# Side-chain swaps in a minibinder against ClpS

The target was ClpS from Actinomycetota, the adapter protein that delivers substrates to the ATP-dependent Clp protease. Its site combined a loop of acidic and nonpolar residues, a tyrosine-bearing helix and neighboring parts of the fold.

Target sequence: MTSPAAPAAPVATPGTETTPETASSPDLPWVCICWDDPVNLMSYVTYVFQTVLGFSRKKATELMMEVHTEGKAVVTSGARDKVESDAKKLQVAGLWATIQRTDG

Starting binder, 92 residues: SEEARERLEEILEAAEEVFREGFREVPEEQEARVRALKERDDLSPEERARRMRAVQESVRRAMRVIHERLSSRFPEVTEQSVREIWQEIRRQ

Predicted starting complex, target first:
Amino acid sequence: MTSPAAPAAPVATPGTETTPETASSPDLPWVCICWDDPVNLMSYVTYVFQTVLGFSRKKATELMMEVHTEGKAVVTSGARDKVESDAKKLQVAGLWATIQRTDG
Amino acid sequence: SEEARERLEEILEAAEEVFREGFREVPEEQEARVRALKERDDLSPEERARRMRAVQESVRRAMRVIHERLSSRFPEVTEQSVREIWQEIRRQ
Repeated sequence: MTSPAAPAAPVATPGTETTPETASSPDLPWVCICWDDPVNLMSYVTYVFQTVLGFSRKKATELMMEVHTEGKAVVTSGARDKVESDAKKLQVAGLWATIQRTDG
Repeated sequence: SEEARERLEEILEAAEEVFREGFREVPEEQEARVRALKERDDLSPEERARRMRAVQESVRRAMRVIHERLSSRFPEVTEQSVREIWQEIRRQ
């Protein structure tokens, strides 16, 4: 009596190591800027910062007030891919967001 | 130039009137609606997000109407210009 052949197992993948890039990376530093837009309610902006970017109520309120009073605020920073993802999430929520390098 | 300055002032004056007409429901009422949605504990996160966007989208629709009205009188006014004009009006 022989057992049916088992399907071939997938190749084992070693544990994934994520190493943050050092200062020599050409993609660092980047920032995500949220711009003031009169169509956006202040309380909605605060809500988006909390739920989409994970900020505390206090930090989200501070950033929203900076957007409102200064016309813009840097809301996140880091590697290009991270900042692009953040900007996309804000754009999907209807906010006006862009990215740029900070080191010129 | 004096003519360019007078044109800009004419646009800003018309924009104040159009903004007033387009936002007849005061922004404070819309802000209160958003705050109330944040405090409700009977909504799923998905339903809360849907209702939040609906409130925000109603404001966005009003802004599009404002843009259409201004651009019919002042063809150089664009959607981005309306946002900038509103910021200028609010700075006063």

All structures and binding effects described here were computed, and would need testing by experiment.

## Gln56 to Ala and Gln80 to Glu

Gln56, on binder helix 2, hydrogen-bonded to the target's Asn40 and the backbone of Val39 and Leu41, and lay against Tyr44. Gln80, on helix 3, had no lasting contact. Predicted affinity fell. Ala56 kept only Tyr44, and contacts gained by the binder's Phe23 and Arg90 apparently did not offset the lost bonds in this pose.

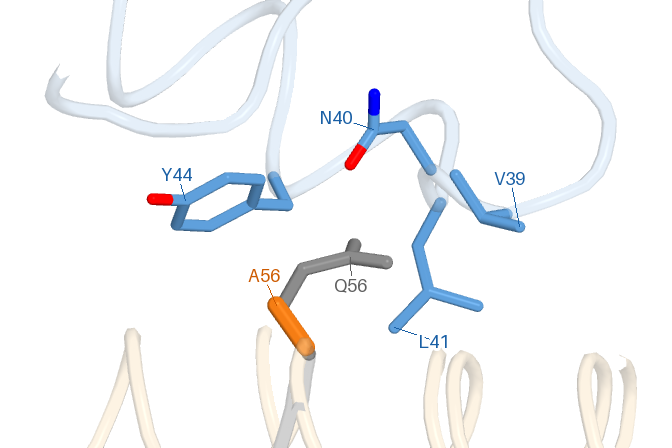
Gln56 to Ala, with the old side chain gray, the new one orange, and target Val39, Asn40, Leu41 and Tyr44 blue. Throughout, dashed lines are the polar contacts of just the one model drawn; the text goes by what most predictions agree on, which may be fewer bonds.

## Glu31 to Leu and Arg90 to Asn

Glu31, on binder helix 1, hydrogen-bonded to target Ser43 and the backbone of Met42 and Ser43, while Arg90, on helix 3, grazed target His68. The mutant was predicted to bind far more weakly, with no reliable pose. Leucine cannot make those bonds, a plausible cause, although either swap could have contributed.

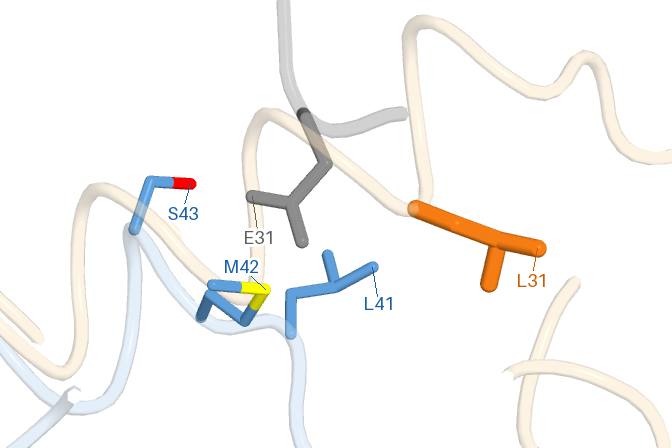
Glu31 to Leu, overlaid on the earlier pose beside target Leu41, Met42 and Ser43.

## Glu31 to Gln and Val34 to Phe

The binder's Glu31 and Val34 both met target Ser43, at the start of a helix. Predicted affinity fell sharply, and the binder could not be placed with confidence. Neutral glutamine may have suited the backbone NH groups there less well than a carboxylate, or phenylalanine may have been too bulky.

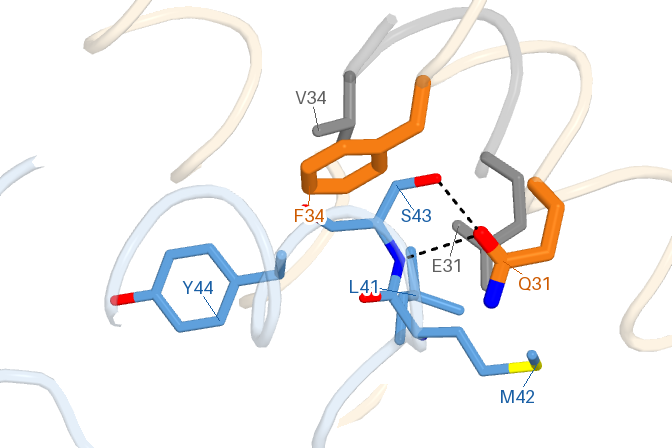
Glu31 to Gln and Val34 to Phe beside target Leu41 through Tyr44.

## Ala49 to Arg and Met52 to Phe

On binder helix 2, Ala49 brushed target Tyr47, and Met52 rested against target Tyr44 and Tyr47. Much weaker binding was predicted, without a dependable pose. A rigid ring may have fitted the tyrosines less well than flexible methionine, though the added arginine could also have interfered.

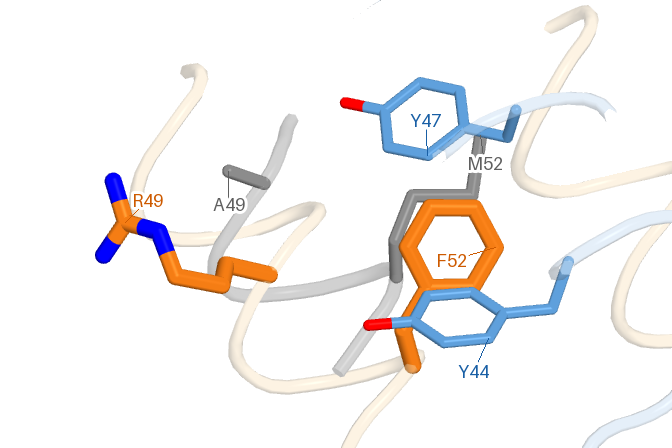
Met52 to Phe and Ala49 to Arg near target Tyr44 and Tyr47.

## Pro27 to Ser and Arg83 to Met

Pro27, on binder helix 1, skimmed target Leu41. Arg83, on helix 3, formed a salt bridge with target Asp37 and touched Pro38. Predicted affinity rose, and both swaps were carried forward.

Ser27 remained marginal, while Met83 settled against target Pro38 and Val39. The binder's Arg60 took over the salt bridge, and its Arg90 bonded to the Pro38 backbone. The pair probably helped by adding nonpolar contact while target Asp37 kept a charged partner.

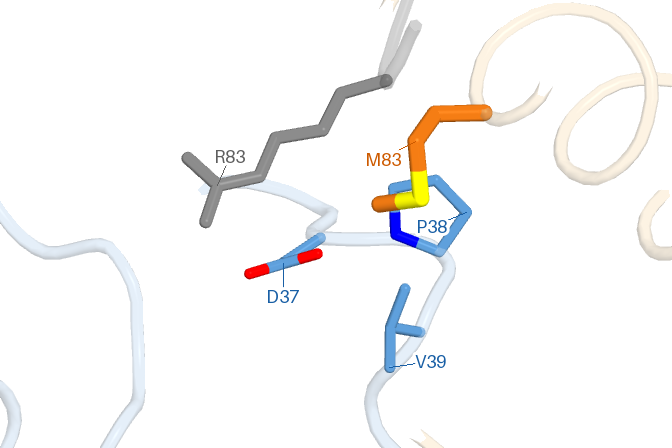
Arg83 to Met beside target Asp37, Pro38 and Val39.

## Glu31 to Ser and Val34 to Gln

The binder's Glu31 still bonded to target Met42 and Ser43, and its Val34 leaned on Ser43. Against the best design so far, predicted affinity fell steeply, and no clear pose emerged. Serine was perhaps too short to replace glutamate, while glutamine put a polar group at a small nonpolar contact.

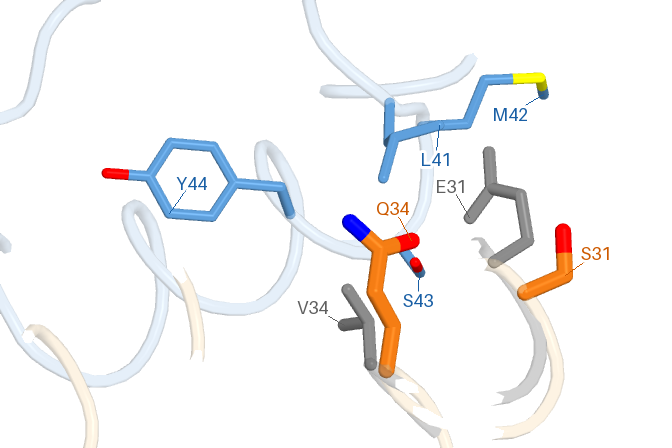
Val34 to Gln and Glu31 to Ser, overlaid on the earlier pose near target Leu41 through Tyr44.

## Gln30 to Ser and Lys38 to Arg

On binder helix 1, Gln30 touched target Leu41, while Lys38 bonded to the target's Ser43 backbone and lay against Tyr47. This mutant was predicted to bind more tightly and became the best design so far.

Ser30 kept the Leu41 contact, Arg38 hydrogen-bonded to target Gln50, and binder Arg53 reached target Ala93. These gains may have outweighed Arg38's closeness to the target's positive Arg57, but neither swap could be credited alone.

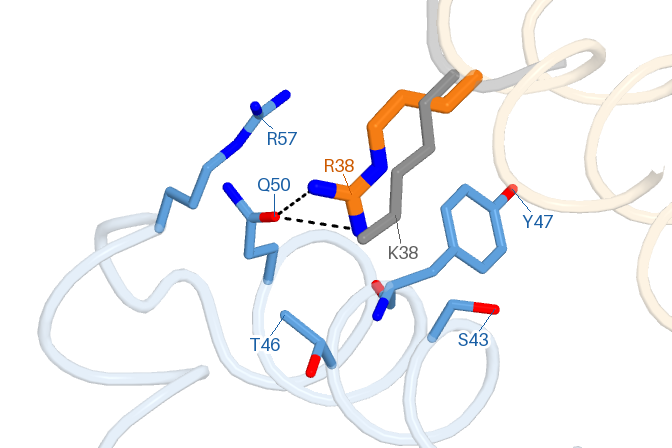
Lys38 to Arg among target Ser43, Tyr47, Gln50 and Arg57.

## Glu31 to His and Gln56 to Leu

Between them, the binder's Glu31 and Gln56 hydrogen-bonded along the target from Val39 to Ser43. Replacing both brought a large fall in predicted affinity and left the pose uncertain. The likely cost was disturbing both polar attachments at once.

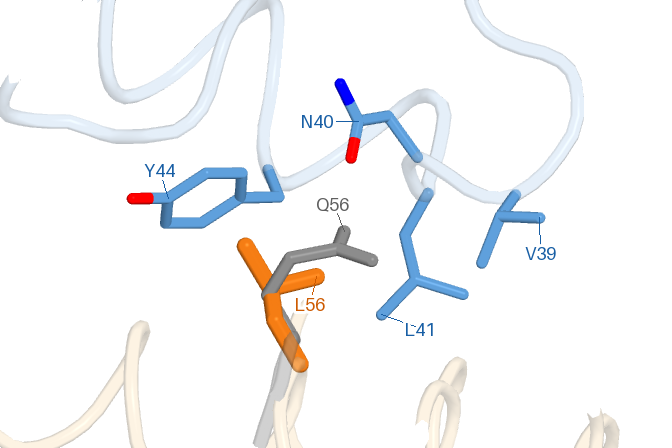
Gln56 to Leu, overlaid on the earlier pose near target Val39, Asn40, Leu41 and Tyr44.

## Met52 to Trp and Gln87 to Leu

Binder Met52 contacted target Tyr44 and Tyr47, and Gln87, on helix 3, bonded to target Asp36 and touched Pro38. The mutant was predicted to bind much more weakly and had no trustworthy placement. Tryptophan may have crowded the tyrosines, and leucine offered the aspartate no side-chain hydrogen bond.

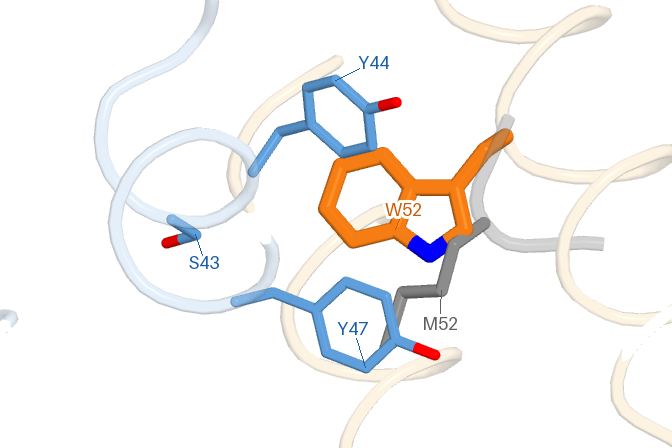
Met52 to Trp beside target Ser43, Tyr44 and Tyr47.

## Glu31 to Arg and Val34 to Ala

Binder Glu31 held its bonds to target Met42 and Ser43, with binder Val34 alongside Ser43. Predicted affinity fell heavily, leaving no credible pose. Arginine reversed the charge at a spot that seemed to suit an acceptor, and alanine offered less surface for packing.

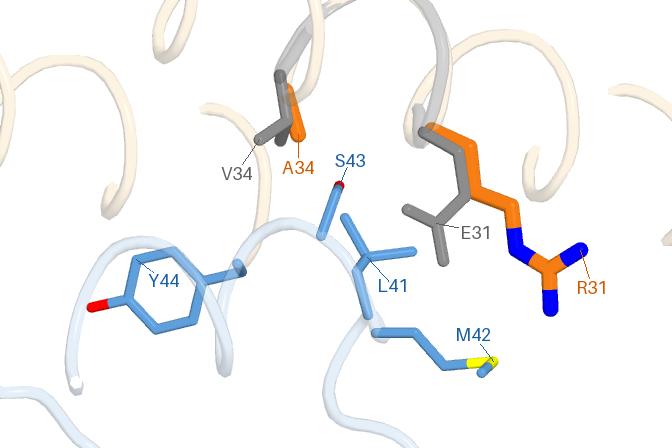
Glu31 to Arg and Val34 to Ala, overlaid on the earlier pose by target Leu41 through Tyr44.

## Val34 to Tyr and Arg90 to Ile

Binder Val34 touched target Ser43. Binder Arg90 by now formed a salt bridge with target Asp36 and hydrogen bonds to His68 and the Pro38 backbone. Far weaker binding was predicted.

The pose shifted, neither new side chain held a contact, and the binder's Ser30 and Arg53 lost theirs. Removing arginine's polar network probably mattered, as may tyrosine's bulk.

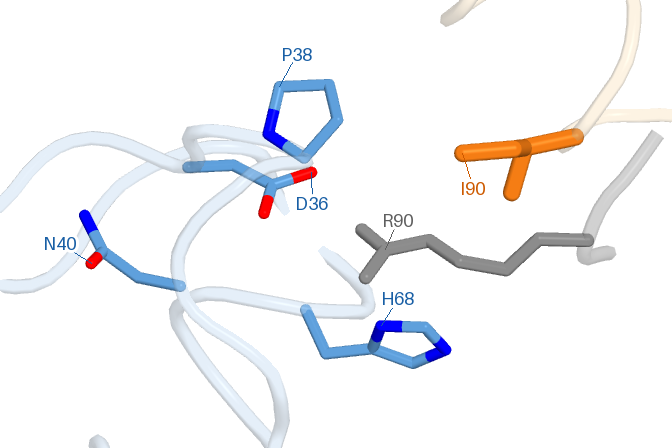
Arg90 to Ile near target Asp36, Pro38, Asn40 and His68.

## Arg51 to Ile and Gln56 to Ala

On binder helix 2, Arg51 had no persistent contact, whereas Gln56 still bonded to target Val39, Asn40 and Leu41. Predicted affinity rose, and both swaps joined the best design so far.

The binder shifted, bringing Ala56 against target Ala93. Its Phe19 gained target Pro38, and its Phe23 gained Val39 and Leu41, while its Ser30 and Glu31 lost contacts. Nonpolar packing apparently replaced hydrogen bonding. Ala56 had earlier accompanied a fall, so the outcome seemed to depend on the partner swap or the changes adopted since.

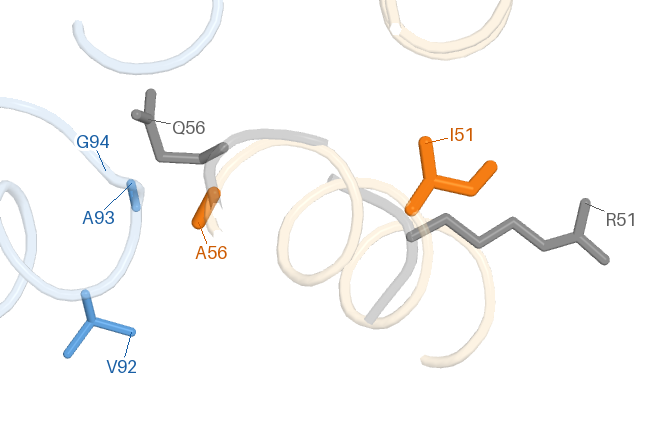
Gln56 to Ala and Arg51 to Ile, with the old binder overlaid on the new pose near target Val92, Ala93 and Gly94.

## Met52 to Ile and Ala56 to Tyr

Binder Met52 now rested on target Tyr47, and binder Ala56 on target Ala93. Predicted affinity fell a long way. In a different pose, Ile52 met target Leu41 and Tyr44, while Tyr56 spread across the target's loop, Tyr44, Gly94 and Leu95. These extensive contacts did not explain the fall, though the swaps may have displaced a better overall fit.

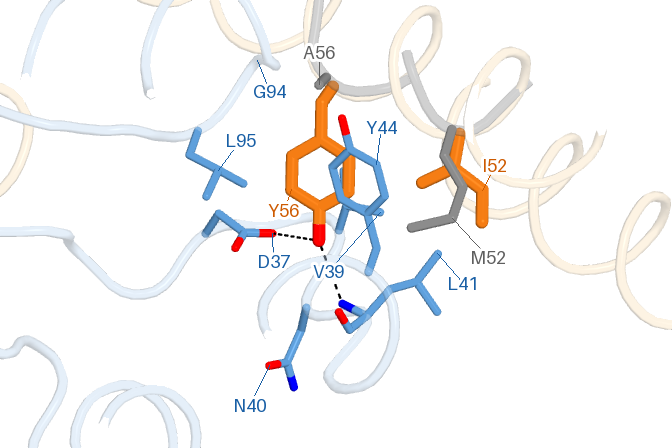
Ala56 to Tyr and Met52 to Ile, with the old binder overlaid on the new pose near target Val39, Leu41, Tyr44 and Gly94.

## Arg38 to Glu and Trp86 to Tyr

Binder Arg38 contacted target Ser43 and Tyr47, close to Arg57. Trp86, on helix 3, bonded to target Asp36 and covered Asp37 and Pro38. The mutant was predicted to bind far more weakly, with its pose unresolved. Glutamate might have suited the nearby positive charge, but tyrosine perhaps could not match tryptophan's surface and bonding geometry.

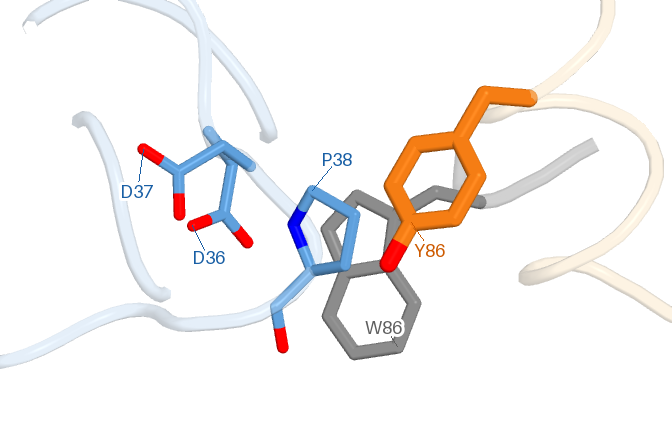
Trp86 to Tyr beside target Asp36, Asp37 and Pro38.

## Phe19 to Trp and Val59 to Tyr

Phe19, on binder helix 1, touched target Pro38, and Val59, on helix 2, sat against target Val39 and Asn40. A steep fall in predicted affinity followed, with no convincing pose. Both swaps added bulk, which suggested limited room against this loop.

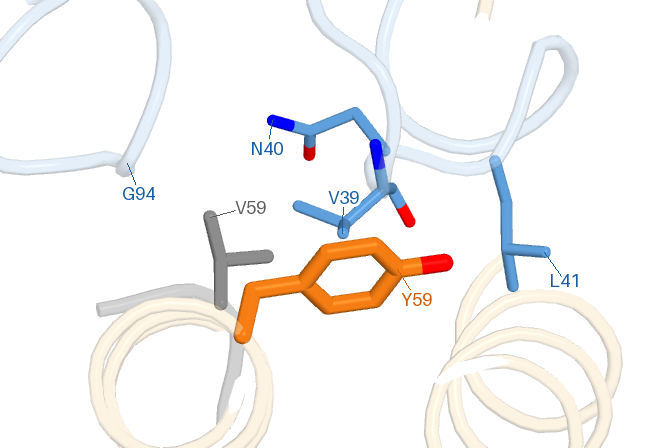
Val59 to Tyr, overlaid on the earlier pose near target Val39, Asn40, Leu41 and Gly94.

## Trp86 to Met and Gln87 to Lys

The binder's Trp86 and Gln87 both hydrogen-bonded to target Asp36, the latter to its backbone. Predicted affinity fell markedly, and the binder's position became uncertain. Methionine lacked tryptophan's flat ring and NH donor, and any attraction between lysine and the acidic loop apparently could not compensate.

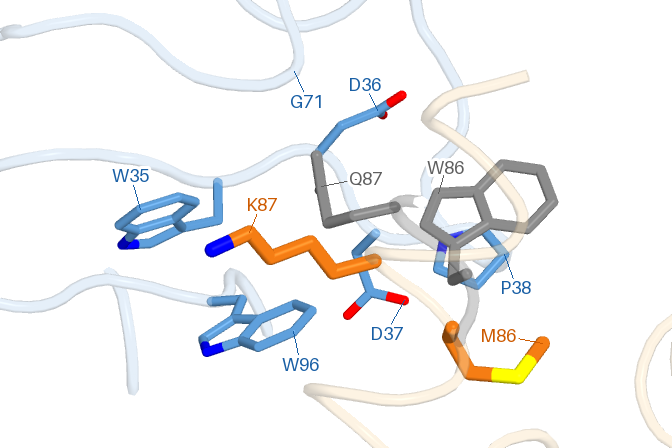
Trp86 to Met and Gln87 to Lys near target Trp35 through Pro38, Gly71 and Trp96.

## Phe23 to Lys and Val55 to Ile

Phe23, on binder helix 1, lay against target Val39 and Leu41, and Val55, on helix 2, against target Tyr44. Predicted affinity was about unchanged, and neither swap was kept. Both replacements preserved those contacts, Lys23 added target Asn40, and binder Val26 reached Leu41. Lysine's hydrocarbon stem may have stood in for the ring.

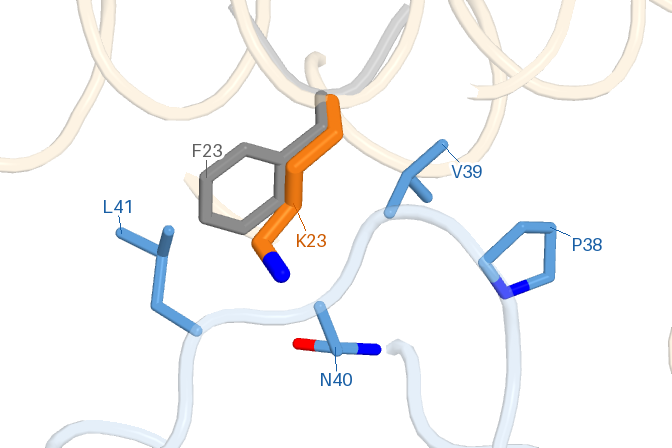
Phe23 to Lys beside target Pro38 through Leu41.

## Glu28 to Arg and Arg38 to Ala

On binder helix 1, Glu28 had no regular partner, while Arg38 bonded to the target's Ser43 backbone and touched Tyr47. Predicted affinity held roughly level, so the best design so far stood. Neither new residue engaged the target steadily. Relief of repulsion from target Arg57 may have balanced the lost contacts.

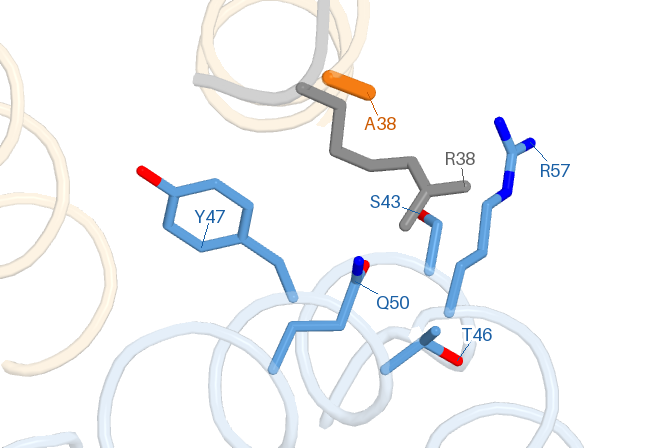
Arg38 to Ala among target Ser43, Tyr47, Gln50 and Arg57.

## Arg38 to Ala and Trp86 to Leu

Binder Arg38 met target Ser43 and Tyr47, while binder Trp86 spanned target Asp36 to Pro38. This mutant was predicted to bind much more weakly and lacked a reliable pose. Because Ala38 had been tolerated in the previous mutant, losing tryptophan's packing and hydrogen bond was the likelier cause.

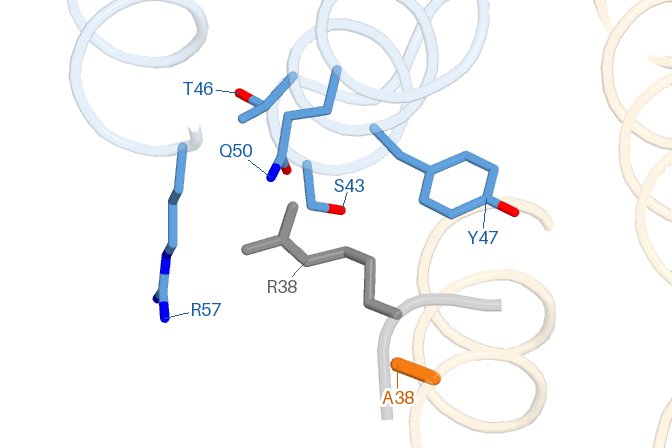
Arg38 to Ala, overlaid on the earlier pose near target Ser43, Tyr47, Gln50 and Arg57.

## The final design

The best design overall carried Pro27 to Ser, Gln30 to Ser, Lys38 to Arg, Arg51 to Ile, Gln56 to Ala and Arg83 to Met. It was predicted to bind far more tightly than the start, with a confidently modelled interface.

Final sequence: SEEARERLEEILEAAEEVFREGFREVSEESEARVRALRERDDLSPEERARIMRAVAESVRRAMRVIHERLSSRFPEVTEQSVMEIWQEIRRQ

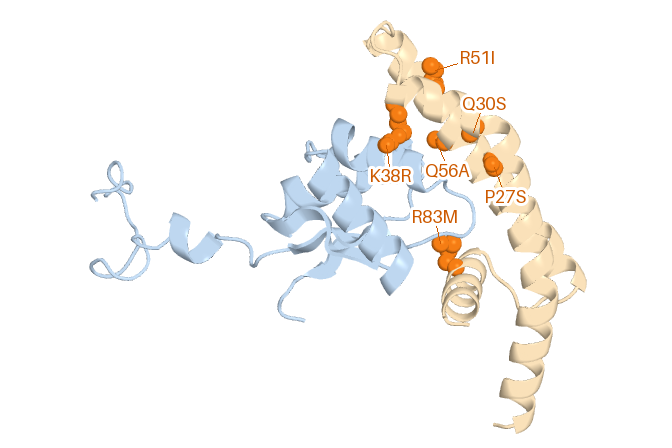
The final complex, with the target pale blue, the binder pale orange and side chains that differ from the start as orange spheres.

## What the predictions favored

The predictions favored nonpolar cover over target Pro38, Val39 and Leu41, supplied by binder residues including Phe19, Phe23, Val59, Met63 and Met83. Beside that patch, target Asp36 was met by hydrogen bonds and positive charge from the binder's Trp86, Gln87 and Arg90. Every mutant lacking Trp86 was predicted to bind far more weakly, although each carried a second swap.

Against target Ser43, Tyr44 and Tyr47, the favored binder residues were compact Val34 and flexible Met52. Binder positions 23, 28, 38 and 55 tolerated some change. Glu31 and Gln56 appeared useful in the early pose, but the shifted pose did without their hydrogen bonds and placed a small Ala56 against target Ala93.

As far as paired swaps could show, the predictions argued against aromatic bulk at binder positions 34, 52, 56 and 59, and against removing the partners of target Asp36.